The target was a bacterial single-stranded DNA-binding protein, which coats and protects DNA strands exposed during replication and repair. Its binder site spread across a face of β-strands and onto a neighbouring helix and loops.

Target sequence: MNVNKAIVMGNLTRDPETRTLPSGQTVTSFSLATNRFWTDKESGEKKKQAEYHNIIAWGRLGEISQQFLKKGSLVYVEGRLQTKNWQDPQGNKKTRTEIVTEMLQLGPRPGGTRMEQSEKEKPNEENPVSNEINVEEIPF

Starting 67-residue minibinder: GEEYEYSTLEQQIRQMRRFIASLEALVRADDDGEDDDAYGLNRRNRVRIIRILRRVLEEYEREEAEQ

Structure prediction before any mutation:
Amino acid sequence: MNVNKAIVMGNLTRDPETRTLPSGQTVTSFSLATNRFWTDKESGEKKKQAEYHNIIAWGRLGEISQQFLKKGSLVYVEGRLQTKNWQDPQGNKKTRTEIVTEMLQLGPRPGGTRMEQSEKEKPNEENPVSNEINVEEIPF
Amino acid sequence: GEEYEYSTLEQQIRQMRRFIASLEALVRADDDGEDDDAYGLNRRNRVRIIRILRRVLEEYEREEAEQ
Repeated sequence: MNVNKAIVMGNLTRDPETRTLPSGQTVTSFSLATNRFWTDKESGEKKKQAEYHNIIAWGRLGEISQQFLKKGSLVYVEGRLQTKNWQDPQGNKKTRTEIVTEMLQLGPRPGGTRMEQSEKEKPNEENPVSNEINVEEIPF
Repeated sequence: GEEYEYSTLEQQIRQMRRFIASLEALVRADDDGEDDDAYGLNRRNRVRIIRILRRVLEEYEREEAEQ
């Protein structure tokens, strides 16, 4: 049995970026910041550490991200970890770990909660084939 | 854009409470006997997410109380 699941909730560090590929598929990327708080047991000092997560969203999830998220937006993301490895033209090894979104939940909007994912499609005909893309290199 | 780096524990607790409340409202609005099909997972997912976030909120509140 194998499990690959990542859960993060945080604020966008910049507006999302969306690209439309030659195939017509769209991909949206953004970065989330999460903060961890604790008290150092030895010194009694309050500590805070920020972590930054690269988020990728395909298809409808990408469209929702581009439409409703902006710098500072709070969002909950579940997805899978995907690590890319390549060499640049100078032979340097490059690595990037991303969270490929499988589900997201938007935060409350000012003035109410009227916005929502009101999508009512029959999912038994929609396979999750849009979670993968054959883009060799995305310079996000 | 540096707000996320300077968020206090108290601000994050408030944000999380508001986030949980918004999910609870959506669950209540969707609670009149509709089926829970796979693509409508948003109801089941929202309940699951509420449970996750409440546990994290308890940890944050415990940390705040030790101030």

All structures and binding outcomes described here were computed, not measured. Each variant carried swaps in the parent sequence, the best binder up to that point.

L9M/R46H was predicted to be tolerated, with no clear gain. In the binder's first helix, methionine lay against target F37 as leucine had. In the second, H46 formed a hydrogen bond to target Q105, which arginine had only grazed. The binder shifted, and the swaps were not kept.

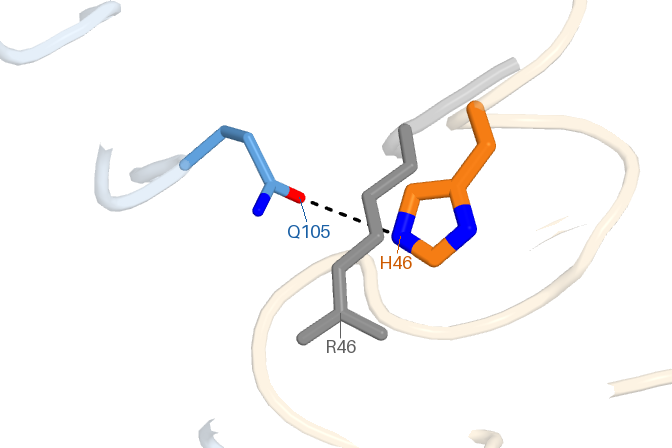
Binder swap R46H beside target Q105, with the old side chain gray, the new one orange and the target blue. Only one of the repeated predictions is pictured each time, with dashes for its possible hydrogen bonds; the text counts only contacts that most of the models share.

F19L made binding far less likely, by the model. From the first helix, binder F19 had reached target M9, L74, Y76, Q105, L106 and G107. Leucine retained only M9, and the binder moved. The smaller, branched side chain probably could not cover this largely hydrophobic patch as the flat ring did.

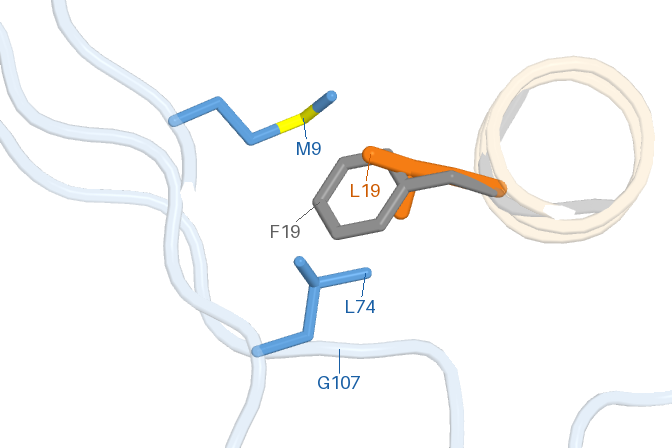
Binder swap F19L with target M9, L74 and G107.

N45R was predicted to be advantageous and entered the parent sequence. This second-helix asparagine had scarcely reached target M103, whereas arginine rested against it, plausibly through its long aliphatic stem. Binder Y39 also gained a main-chain hydrogen bond with target L104, and binder L26 and A38 met target M115 and R60, respectively. In exchange, binder Y39 stopped packing against target R60, and binder I49 left target M103.

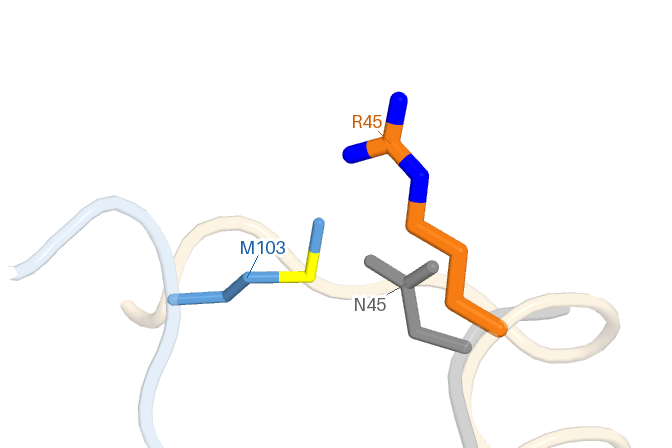
Binder swap N45R with target M103.

With S22E, the design was less likely to bind, by the model. Both first-helix side chains touched target P108, so the local contact offered no clear explanation. Farther away, binder Y39 lost target Q117, and binder E63 lost target W38 and its hydrogen bond to the target T39 backbone.

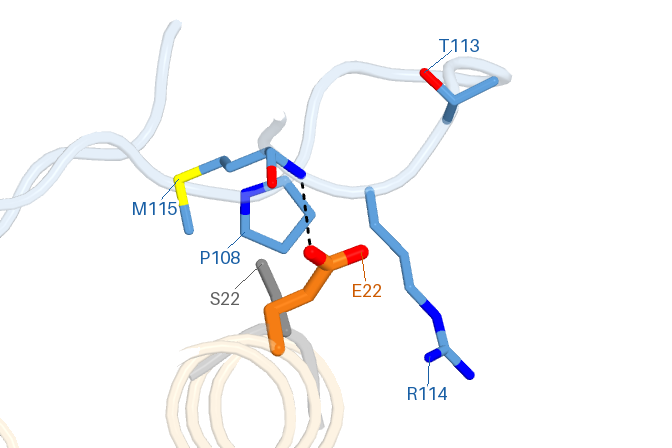
Binder swap S22E with target P108, T113, R114 and M115.

Q15N/F19I was predicted to be severely damaging. In the first helix, N15 gave up glutamine's marginal contact with target N11 and L74, while I19 held only target M9, and the binder shifted. The swaps were not separated, but the resemblance to F19L suggested that losing the ring contributed.

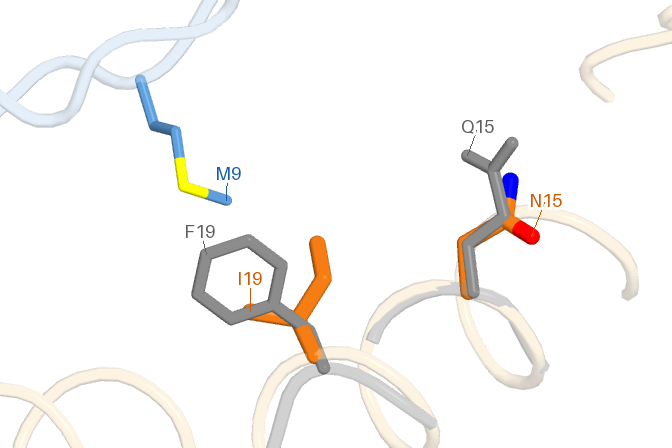
Binder swaps Q15N/F19I with target M9.

V47E/Q67E left predicted binding about unchanged and was not retained. Second-helix position 47 had no stable target contact with either side chain. At the binder's C-terminus, glutamate lost glutamine's contact with target K46, which therefore appeared dispensable.

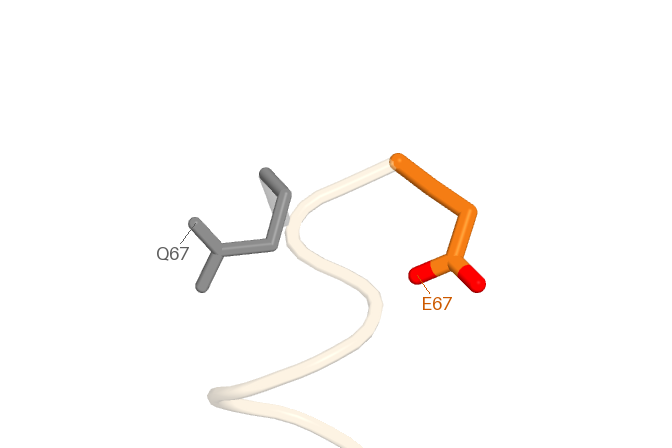
Binder swap Q67E, with no target residue near enough to draw.

The model rated Y4H/E24Y as damaging. Binder Y4, in the N-terminal loop, had lain against target T13 and A33, but the smaller, more polar histidine found no lasting partner. First-helix position 24 had none before or after. The binder moved, and its Y39 lost target I64 and the main-chain bond to target L104. Either swap could have been responsible.

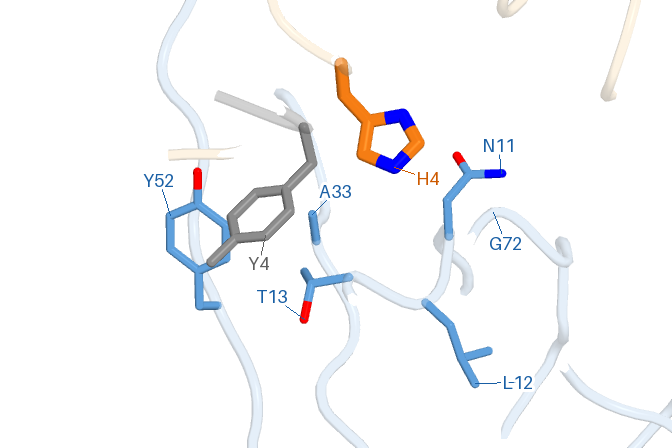
Binder swap Y4H with target residues including N11, T13 and A33.

E24H/D37I lowered the modelled likelihood of binding. Binder H24 acquired a contact with target I133, while I37, in the loop between the binder's helices, lost aspartate's faint contact with target R60. As the binder repositioned, its A38 and Y39 left target R60 and I64, respectively, perhaps outweighing the gain.

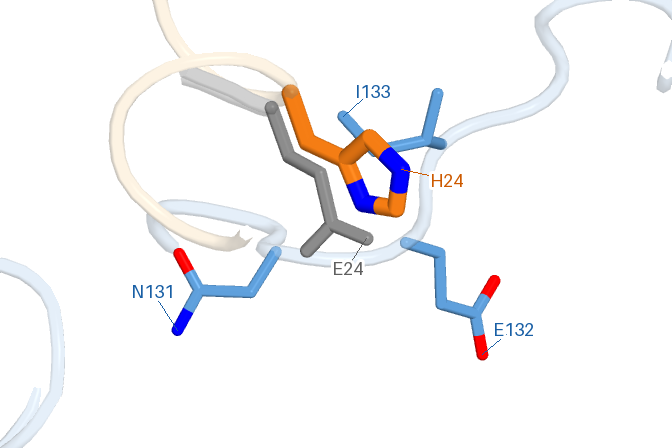
Binder swap E24H with target N131, E132 and I133.

For L23H/R28D, the prediction was strongly damaging. In the first helix, H23 traded leucine's packing against target Q105 for a hydrogen bond to the target L106 backbone, while position 28 reversed charge without engaging the target. The binder shifted, bringing its Y6 onto target N11 and G72 but losing loop contacts with target R60 and I64. The cost could not be assigned to one swap.

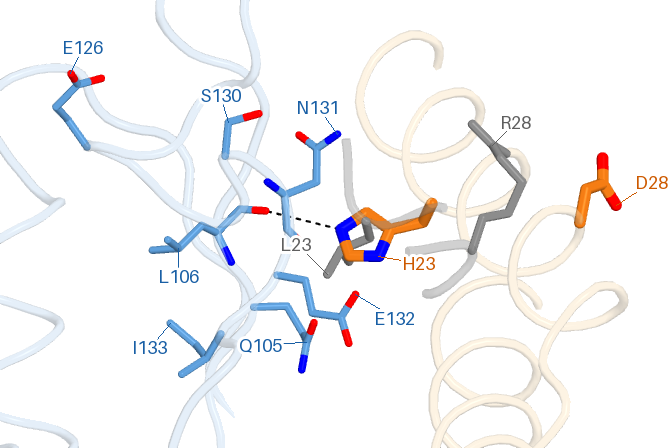
Binder swaps L23H/R28D with target residues including Q105 and L106.

E24Q was less likely to bind than the parent sequence, by the model. Neither side chain held a steady target contact, yet the binder moved and its Y39 lost the main-chain bond to target L104. Direct contacts did not explain this. Since the tyrosine and histidine variants also fared worse, the negative charge may have helped indirectly.

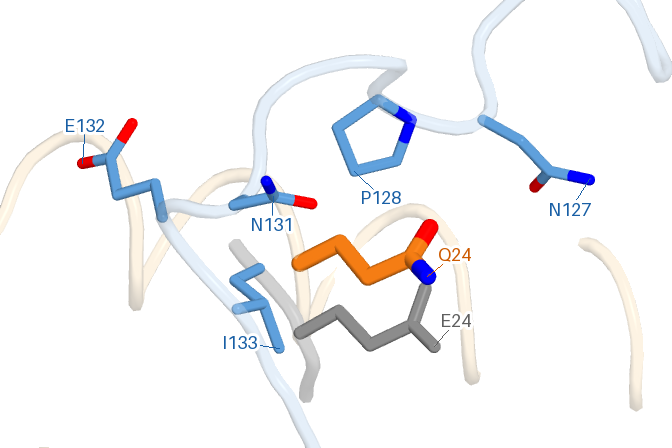
Binder swap E24Q with target N127, P128, N131, E132 and I133.

F19Y was predicted to be damaging. Tyrosine kept target M9 and G107 and added a hydrogen bond to the target Q105 backbone, but lost target L74, Y76 and L106 as the binder shifted. The penalty was milder than in the leucine and isoleucine variants, suggesting that a ring suited this patch but the hydroxyl disturbed its seating.

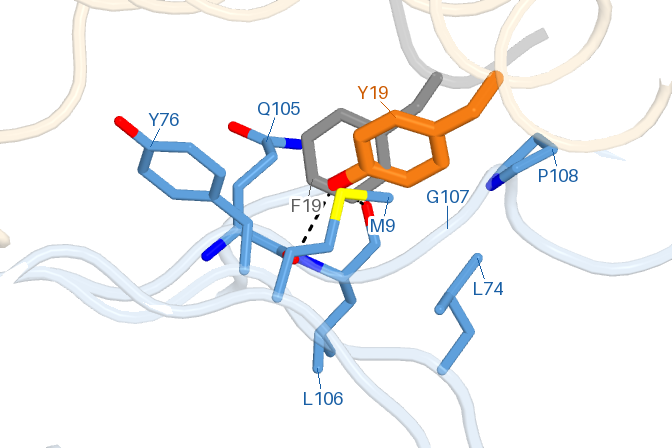
Binder swap F19Y with target residues including M9, L74, Y76, Q105 and G107.

A38D/E66R was more likely to bind, by the model, and both swaps joined N45R in the parent sequence. In the binder's connecting loop, aspartate preserved alanine's packing against target R60 and added a salt bridge to it. Binder R66, late in the second helix, merely brushed target T39, where glutamate had made no stable contact. The charge pair was the more plausible cause, although it was not tested alone.

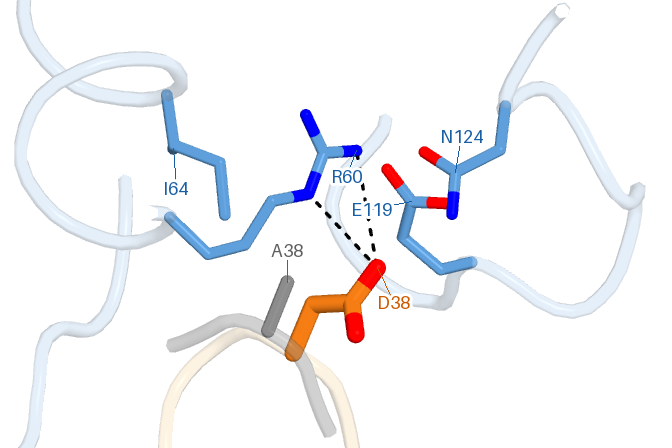
Binder swap A38D with target R60, I64, E119 and N124.

E3Y/S22H was tolerated in the prediction, without enough change to be kept. Binder Y3 gave a previously unengaged loop position a contact with target K71, and binder H22 lay against target G107 and P108, where serine had only skimmed P108. Binder Y4 lost target N11 and T13, possibly offsetting these additions.

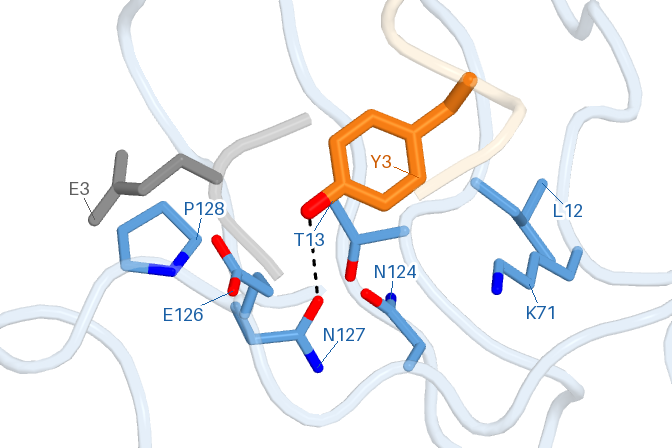
Binder swap E3Y with target residues including L12, T13 and K71.

Binding became less likely with R46Y/L53I, according to the model. In this parent sequence, binder R46 hydrogen-bonded to target Q105, whereas tyrosine offered only packing. Farther along the second helix, β-branched I53 kept target M9 but lost target Y76. The binder shifted, breaking the salt bridge from its D38 to target R60. Any of these losses may have mattered.

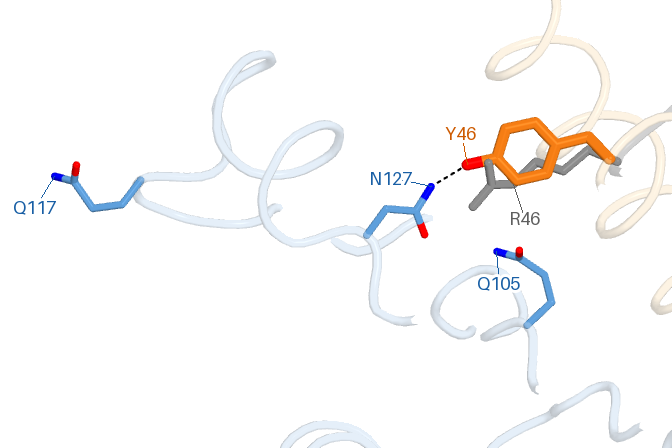
Binder swap R46Y with target Q105, Q117 and N127.

E5M/S7D was predicted to be neutral, and the parent sequence stood. In the binder's N-terminal loop, M5 dropped glutamate's slight contact with target K48, while D7 kept the backbone hydrogen bond to that lysine. A bond made through the main chain presumably depended little on the side chain.

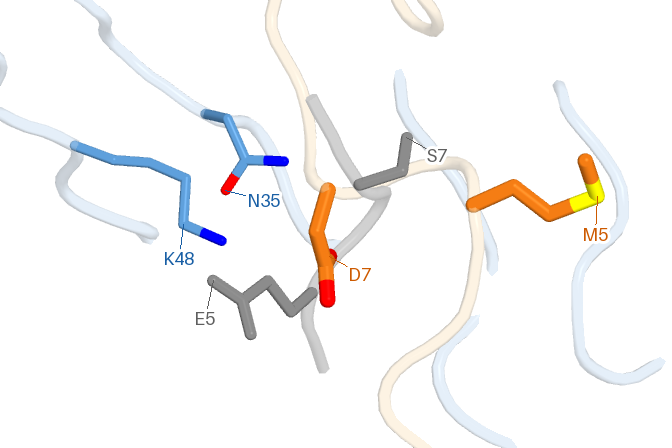
Binder swaps E5M/S7D with target N35 and K48.

E3Y alone was about as likely to bind as the parent sequence, by the model, and was not adopted. Neither glutamate nor tyrosine engaged the target steadily, so the contact with target K71 seen alongside S22H did not recur.

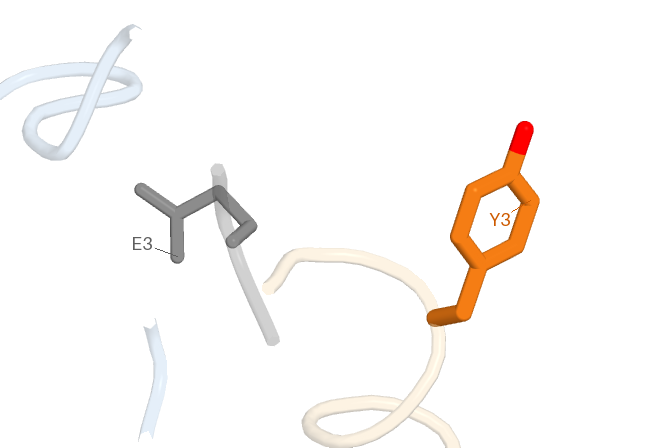
Binder swap E3Y, with no target residue near enough to draw.

The best design carried A38D/N45R/E66R and was predicted to be far more likely to bind than the starting design.

Final sequence: GEEYEYSTLEQQIRQMRRFIASLEALVRADDDGEDDDDYGLNRRRRVRIIRILRRVLEEYEREEARQ

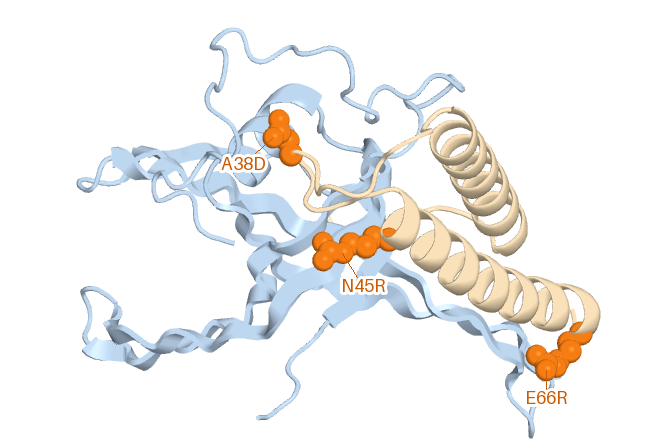
The final complex, with the target pale blue, the binder pale orange and the side chains changed by A38D/N45R/E66R as orange spheres.

The predictions favored a hydrophobic centre built on binder F19, which spanned target M9, L74, Y76 and Q105 through P108, with binder M16, L23, I49 and L53 sharing that surface. Around it, they favored a long side chain, arginine, at binder position 45 against target M103, and probably an acid at position 38 facing target R60. The confidently modelled final interface also paired the backbones of binder Y39 and target L104, joined binder R46 and R48 to target Q105 and E78, respectively, and laid binder Y4 on target N11, T13 and A33.

The predictions disfavored aliphatic or hydroxylated replacements for binder F19, glutamate at binder position 22 and loss of binder E24. Variants altering binder Y4, L23, R28, D37, R46 or L53 also fared worse, though each was tested only in a pair. Binder positions 3, 5, 7, 9, 47 and 67 accepted the swaps tried, and a new contact alone did not ensure better predicted binding.